Shaping an antibody Fv against a Bradyrhizobium DUF2188 protein

The starting design is an antibody Fv modelled against strands and loops of a DUF2188 domain-containing protein from Bradyrhizobium. All structures and binding outcomes here are computed predictions, with no affinity measurements behind them.

Target: MARIQHIVTLHNDEWTVVVNGKHSAPYATQKEAIRAAVDAAHADGKAGHDAQVLVQRENHQFRMEWTYGHDPYPPAG

Starting design: VH: EVQLVESGGGLVQPGGSLRLSCAASGFTSESLGTHWVRQAPGKGLEWVASIYPIIQSTYYADSVKGRFTISADTSKNTAYLQMNSLRAEDTAVYYCARDGENGMDYWGQGTLVTVSS VL: DIQMTQSPSSLSASVGDRVTITCRASQRNSDGLSVAWYQQKPGKAPKLLIYSASSLQSGVPSRFSGSRSGTDFTLTISSLQPEDFATYYCQQSYDISYLTFGQGTKVEIK

Predicted complex (target, then binder):
Amino acid sequence: MARIQHIVTLHNDEWTVVVNGKHSAPYATQKEAIRAAVDAAHADGKAGHDAQVLVQRENHQFRMEWTYGHDPYPPAG
Amino acid sequence: EVQLVESGGGLVQPGGSLRLSCAASGFTSESLGTHWVRQAPGKGLEWVASIYPIIQSTYYADSVKGRFTISADTSKNTAYLQMNSLRAEDTAVYYCARDGENGMDYWGQGTLVTVSS
Amino acid sequence: DIQMTQSPSSLSASVGDRVTITCRASQRNSDGLSVAWYQQKPGKAPKLLIYSASSLQSGVPSRFSGSRSGTDFTLTISSLQPEDFATYYCQQSYDISYLTFGQGTKVEIK
Repeated sequence: MARIQHIVTLHNDEWTVVVNGKHSAPYATQKEAIRAAVDAAHADGKAGHDAQVLVQRENHQFRMEWTYGHDPYPPAG
Repeated sequence: EVQLVESGGGLVQPGGSLRLSCAASGFTSESLGTHWVRQAPGKGLEWVASIYPIIQSTYYADSVKGRFTISADTSKNTAYLQMNSLRAEDTAVYYCARDGENGMDYWGQGTLVTVSS
Repeated sequence: DIQMTQSPSSLSASVGDRVTITCRASQRNSDGLSVAWYQQKPGKAPKLLIYSASSLQSGVPSRFSGSRSGTDFTLTISSLQPEDFATYYCQQSYDISYLTFGQGTKVEIK
């Protein structure tokens, strides 16, 4: 059982989700990338993993956005 | 108290290699990025490479891709820059910088790399 | 890749002057562009002044401010002090692929 982090980043002027160092195909908006990350983390959590979503801030920092078992699914808003 | 100390700079011939180290102390978070930024004599700052442990990814400026490799040993709180196939235009002071609360808050004093015949 | 075009490349000013430095991004995502500003004195490492375009770093005097208009970013020093003679750099600070610096603006005493 591993911690699996889905990390929404701005990469080459496109929004992507990073898992284990691998960038996804791009999303048109940050909102779309976040939703995709939450859906994937929810599936990982149901499979018994410690799953989280982080989102990049403007200063290349990251904030916790969603945690399996602590935040609602589907996400509010 | 936060400190960054670079080491490993020196004189090297074109085509040679060097490995720079950036030892960090006093940091309370291990998830933040570490960066190499260089400055050629009399020139501006040039971002070189970044490593972000949290996303397990590295990023490089186009000018160094395929020649330089950034890595980290989190148990030693140390980042490295392996520089291969060095060129005269790589001559610079190499700064290590580390993210703090707001951005690249912490900088070392730099280590000089001179690439010359 | 994002290029940051900084202007002017140098300027001369007197103590007490208002100084404005601009930095323009070459391309942008609508929500994916932001800038940090750094001060560097000769022989020293850079020092972070402004992050997220307009937020003042702790310990930086309030005479420094940052602003944004579209892809144009501005650093303003409202009343130049003797210790402010330095070189200033903008940096694209959001897109994780390139933390690109502008070429710098040297501020010299007139």

Numbering is sequential along each chain. Binder residues are marked VH or VL, and unmarked residues are the target's. CDR-H2 covers Ile7, Leu54 and Phe62, CDR-H3 hydrogen-bonds to Asn59 through Gln61, and CDR-L3 runs along Leu10 through Asp13 and reaches His60. Each candidate is compared with the baseline, the best design so far.

Problem: What's the predicted binding outcome of VL S93N?

Solution: An improvement, and it becomes the baseline. In CDR-L3, VL Ser93 hydrogen-bonds to Glu58 and His60, whereas asparagine keeps only a bond from its backbone to His60. The contacts don't explain the gain.

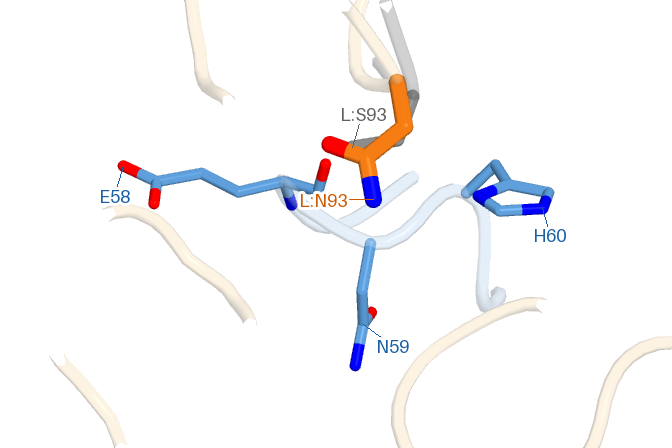
VL S93N beside Glu58, Asn59 and His60, with the old side chain gray, the new one orange and target residues blue. Only one of the repeated predictions is pictured each time, with dashes for its possible hydrogen bonds; some don't hold up in repeat predictions, and the text doesn't count them.

Problem: Verdict on VH S31F + VL G32K?

Solution: Predicted beneficial, and both are carried forward. In CDR-L1, VL Gly32 only grazes Leu10. Lysine lays its long chain against Leu10, Asp13 and Trp15, forms a salt bridge with Asp13 and hydrogen-bonds to its backbone. VH position 31 has no steady contact either way, so lysine is the likelier contributor, though it is not tested alone.

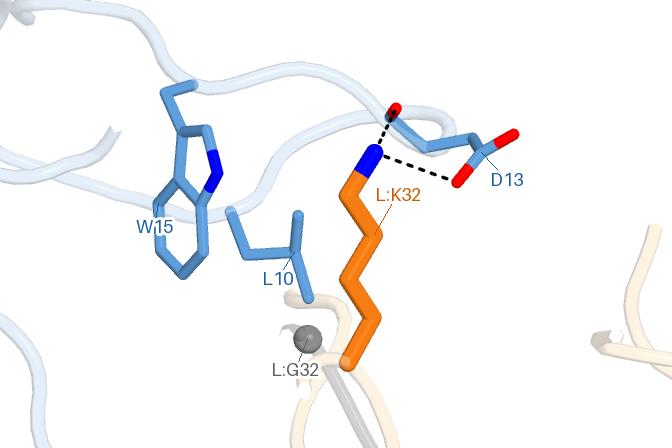
VL G32K with Leu10, Asp13 and Trp15.

Problem: Is the VH S57R + VL S52K variant going to bind the target worse?

Solution: Yes, far worse by prediction. In CDR-H2, arginine reaches His23 and the Gly21 backbone where serine hardly made contact, but nearby VH Ile55 loses its own bond to Gly21. In CDR-L2, lysine trades serine's hydrogen bonds with Glu58 and Asn59 for packing on Glu58, without a salt bridge. Either long side chain may disturb a close polar fit.

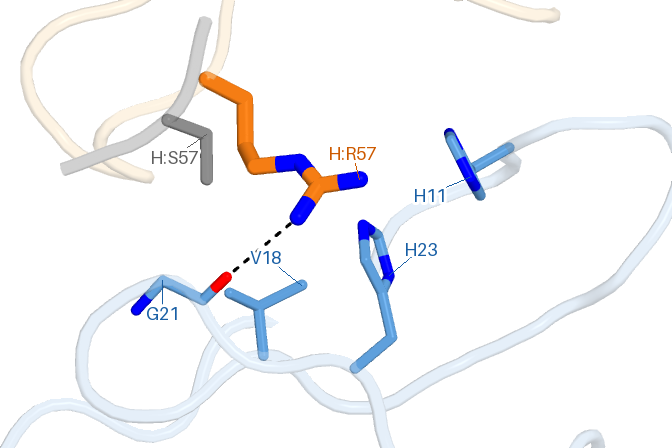
VH S57R with His11, Val18, Gly21 and His23.

Problem: Is VH Y52S + Y59H expected to keep, gain or lose binding?

Solution: Likely to lose binding. Both substitutions shrink CDR-H2 tyrosines. VH Ser52 still touches His60, but VH His59 gives up tyrosine's packing on His11 and hydrogen bond to His23. Reduced aromatic coverage at either position is a plausible cause.

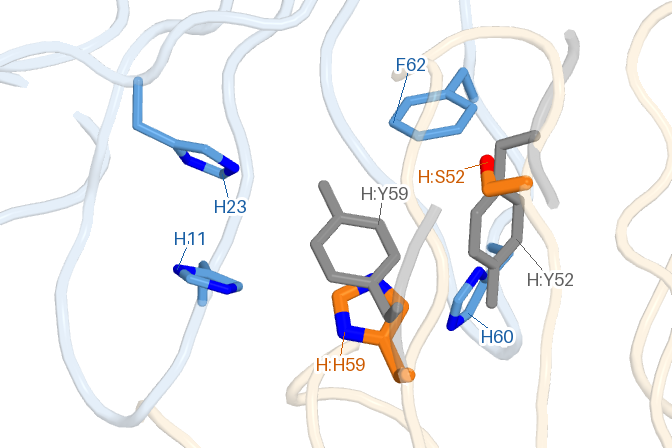
VH Y52S and Y59H with His11, His23, His60 and Phe62.

Problem: Could VH Y59K + VL K32T weaken the interaction?

Solution: Yes, it likely weakens it greatly. VH Lys59 finds no steady partner in place of His11 and His23. VL Thr32, short and uncharged, keeps Leu10 but loses Trp15 and the Asp13 salt bridge. A new salt bridge from VH Glu30 to Arg3 apparently cannot compensate.

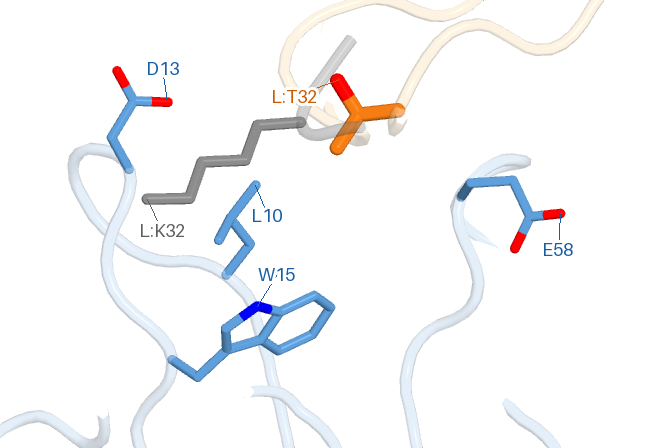
VL K32T with Leu10, Asp13, Trp15 and Glu58.

Problem: What's the predicted binding outcome of VH I55W + VL D95L?

Solution: A large reduction, and the complex can no longer be placed reliably. In the baseline, VH Ile55 rests on Ile7 and Phe62, while VL Asp95 hydrogen-bonds to the Asn12 and Asp13 backbone. Tryptophan may be too bulky, and leucine's side chain cannot make those bonds, but the effects cannot be separated.

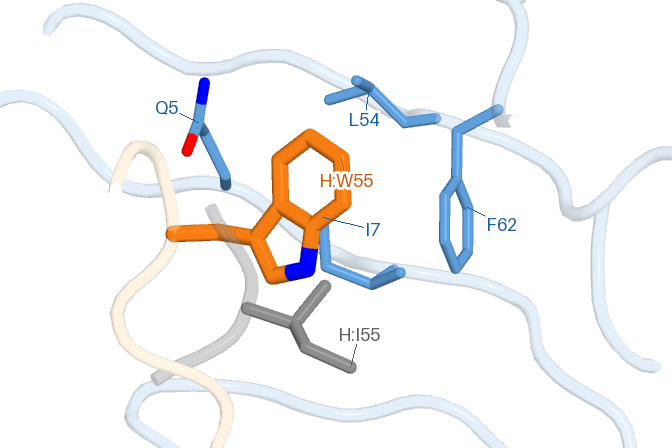
VH I55W with Gln5, Ile7, Leu54 and Phe62.

Problem: Verdict on VL K32L + N93S?

Solution: Predicted detrimental. Leucine packs on Leu10 but loses lysine's hold on Asp13 and Trp15, suggesting that greasiness alone is insufficient here. Restoring VL Ser93 also undoes an earlier gain and drops the Asn59 contacts that asparagine makes in this baseline, so both may contribute.

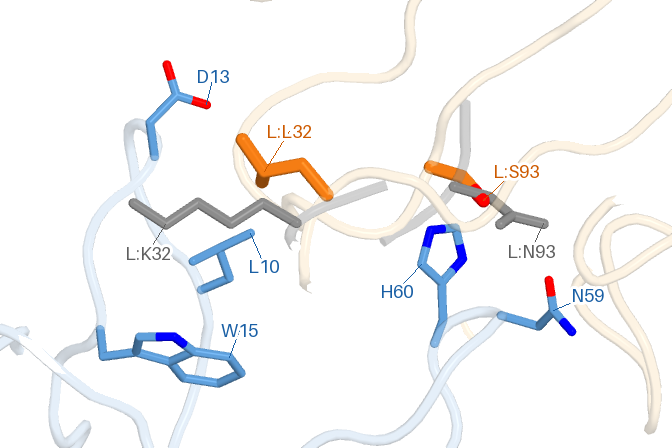
VL K32L and N93S with Leu10, Asp13, Trp15, Asn59 and His60.

Problem: Is the VL Y51S variant going to bind the target worse?

Solution: No, about equally in the prediction, and the baseline stays. This framework position only brushes Asn59 with either side chain, so the ring seems to add little.

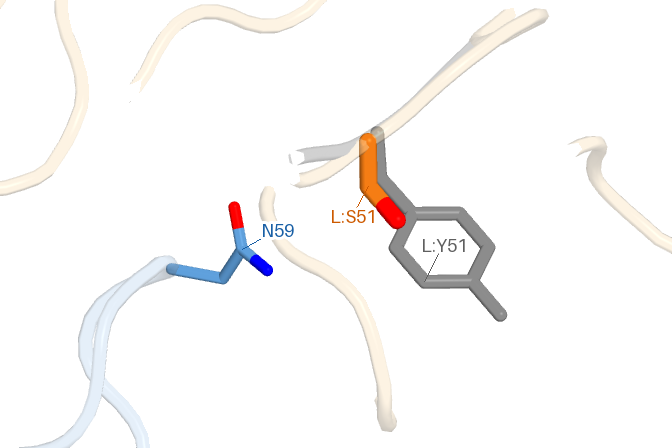
VL Y51S beside Asn59.

Problem: Is VH Y52F + VL A53D expected to keep, gain or lose binding?

Solution: Likely to gain binding, and both join the baseline. Without the hydroxyl, the VH ring packs on Phe62 as well as His60. Nearby, VH Ile55 gains packing on Thr9 and Val18, though hydrogen bonds to Gly21 and His23 disappear. VL position 53 has no steady contact before or after, so better hydrophobic packing is the likelier, unproven explanation.

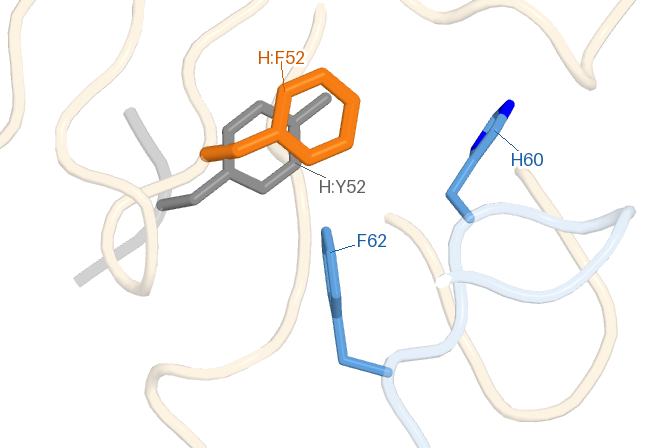
VH Y52F with His60 and Phe62.

Problem: Could VL L99Y weaken the interaction?

Solution: Yes, it likely weakens it. Both side chains pack on His60 from CDR-L3. VL Ile96 gains contacts while VH Ile55 loses Thr9, so the larger ring may shift its neighbours, but the contacts give no clear cause.

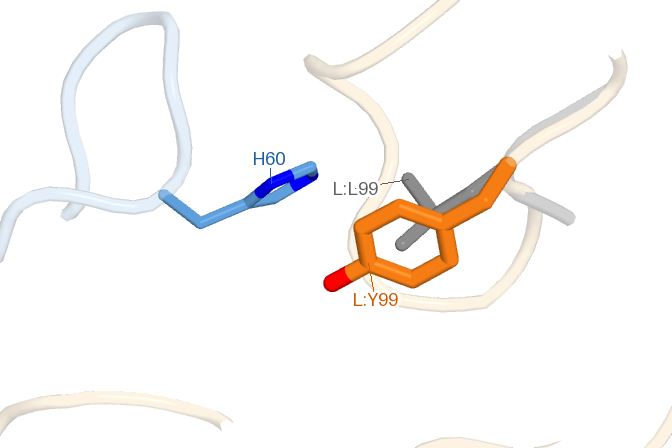
VL L99Y against His60.

Problem: What's the predicted binding outcome of VH T34A + VL I96L?

Solution: No meaningful shift, and neither is kept. VH position 34 makes no steady contact. VL Leu96 packs on Gln56 instead of His60 and retains the backbone bond to Leu10, which may matter more than the side chain's branching.

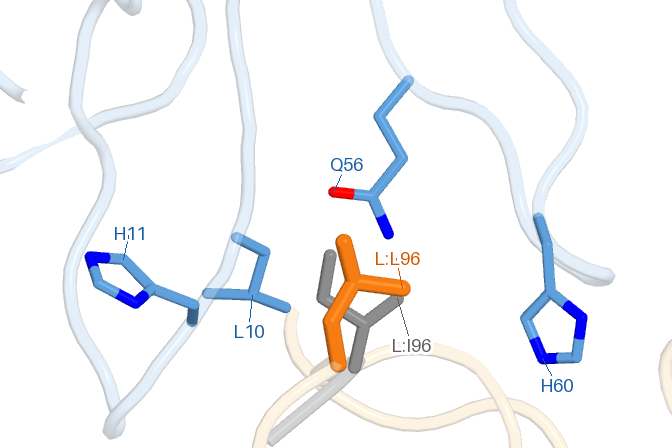
VL I96L with Leu10, His11, Gln56 and His60.

Problem: Verdict on VH G100Y + VL D95G?

Solution: Predicted strongly detrimental. VH Tyr100 keeps its backbone bond to Gln61, but its CDR-H3 neighbours lose contacts with Asn59, His60 and Gln61. VL Gly95 surrenders aspartate's packing on Leu10 and His11 and its bonds to the Asn12 and Asp13 backbone. Removing a like charge near Asp13 apparently cannot offset these losses.

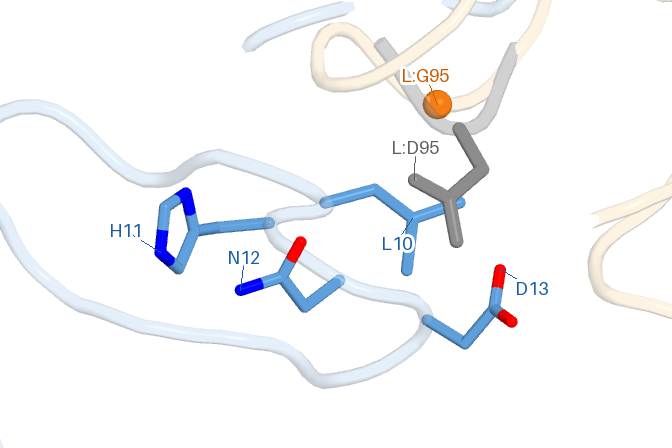
VL D95G with Leu10, His11, Asn12 and Asp13.

Problem: Is the VH G33S variant going to bind the target worse?

Solution: Yes, it is predicted to. Neither residue at this CDR-H1 position touches the target steadily, yet CDR-H2 trades its Thr9 and Val18 packing for hydrogen bonds to Gly21 and His23. The effect is probably indirect, perhaps through loop shape.

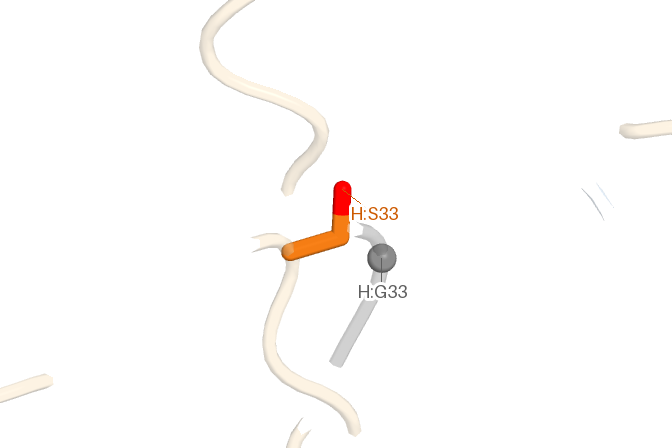
VH G33S, with no target residue close enough to be drawn.

Problem: Is VH D99Q + VL S34R expected to keep, gain or lose binding?

Solution: Likely to lose a great deal. VH Gln99 keeps aspartate's His60 contacts and adds a bond to the Asn59 backbone, while VL Arg34 adds a salt bridge to Glu58. These gains don't explain the result. VH Ile55 again loses Thr9 and Val18, hinting that the longer side chains shift the fit.

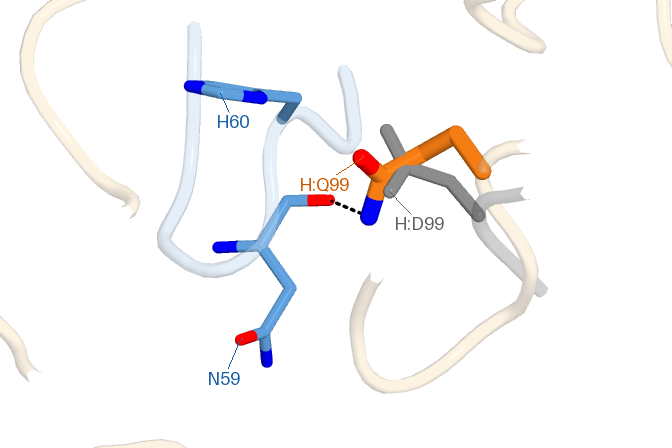
VH D99Q with Asn59 and His60.

Problem: Could VH G100M weaken the interaction?

Solution: Yes, it likely weakens it greatly. Methionine loses glycine's backbone bond to Gln61 and finds no steady replacement. Together with the tyrosine candidate, this suggests that CDR-H3 needs glycine's small size or flexibility here.

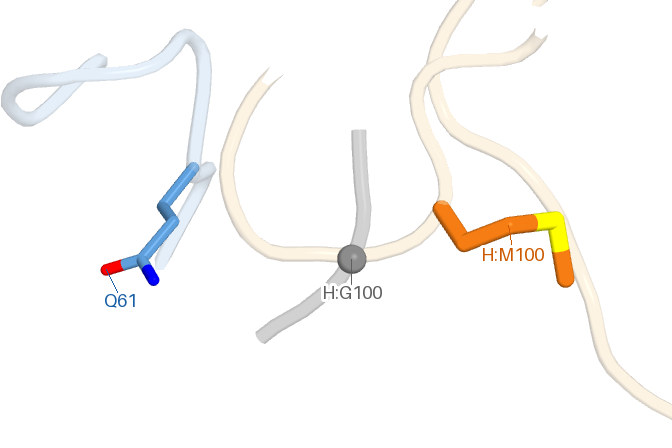
VH G100M beside Gln61.

The best design carries VH S31F + Y52F and VL G32K + A53D + S93N. It is predicted to bind far better than the start, with a confidently modelled interface.

Final design: VH: EVQLVESGGGLVQPGGSLRLSCAASGFTSEFLGTHWVRQAPGKGLEWVASIFPIIQSTYYADSVKGRFTISADTSKNTAYLQMNSLRAEDTAVYYCARDGENGMDYWGQGTLVTVSS VL: DIQMTQSPSSLSASVGDRVTITCRASQRNSDKLSVAWYQQKPGKAPKLLIYSDSSLQSGVPSRFSGSRSGTDFTLTISSLQPEDFATYYCQQNYDISYLTFGQGTKVEIK

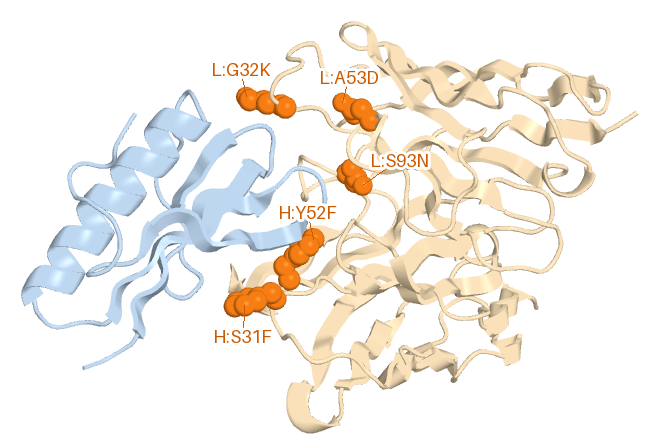
The final complex, with the target pale blue, the binder pale orange and side chains that differ from the start as orange spheres.

The predictions favor hydrophobic cover on the target's strands, with phenylalanine at VH 52 on His60 and Phe62, and isoleucines at VH 54 and 55 across Ile7, Thr9, Val18 and Phe62. Around Leu10 through Trp15, they favor a long, positive lysine at VL 32, aromatic tyrosines at VH 59 and VL 94, and a hydrogen-bonding aspartate at VL 95. Around Asn59 through Gln61, they favor aspartate at VH 99, glycine at VH 100, asparagine at VL 93 and leucine at VL 99. Several of these preferences rest on paired substitutions or unchanged contacts.

They disfavor replacing the glycines at VH 33 and 100, adding bulk beside His60, and placing long basic side chains near Glu58, although those last were tried only alongside other substitutions.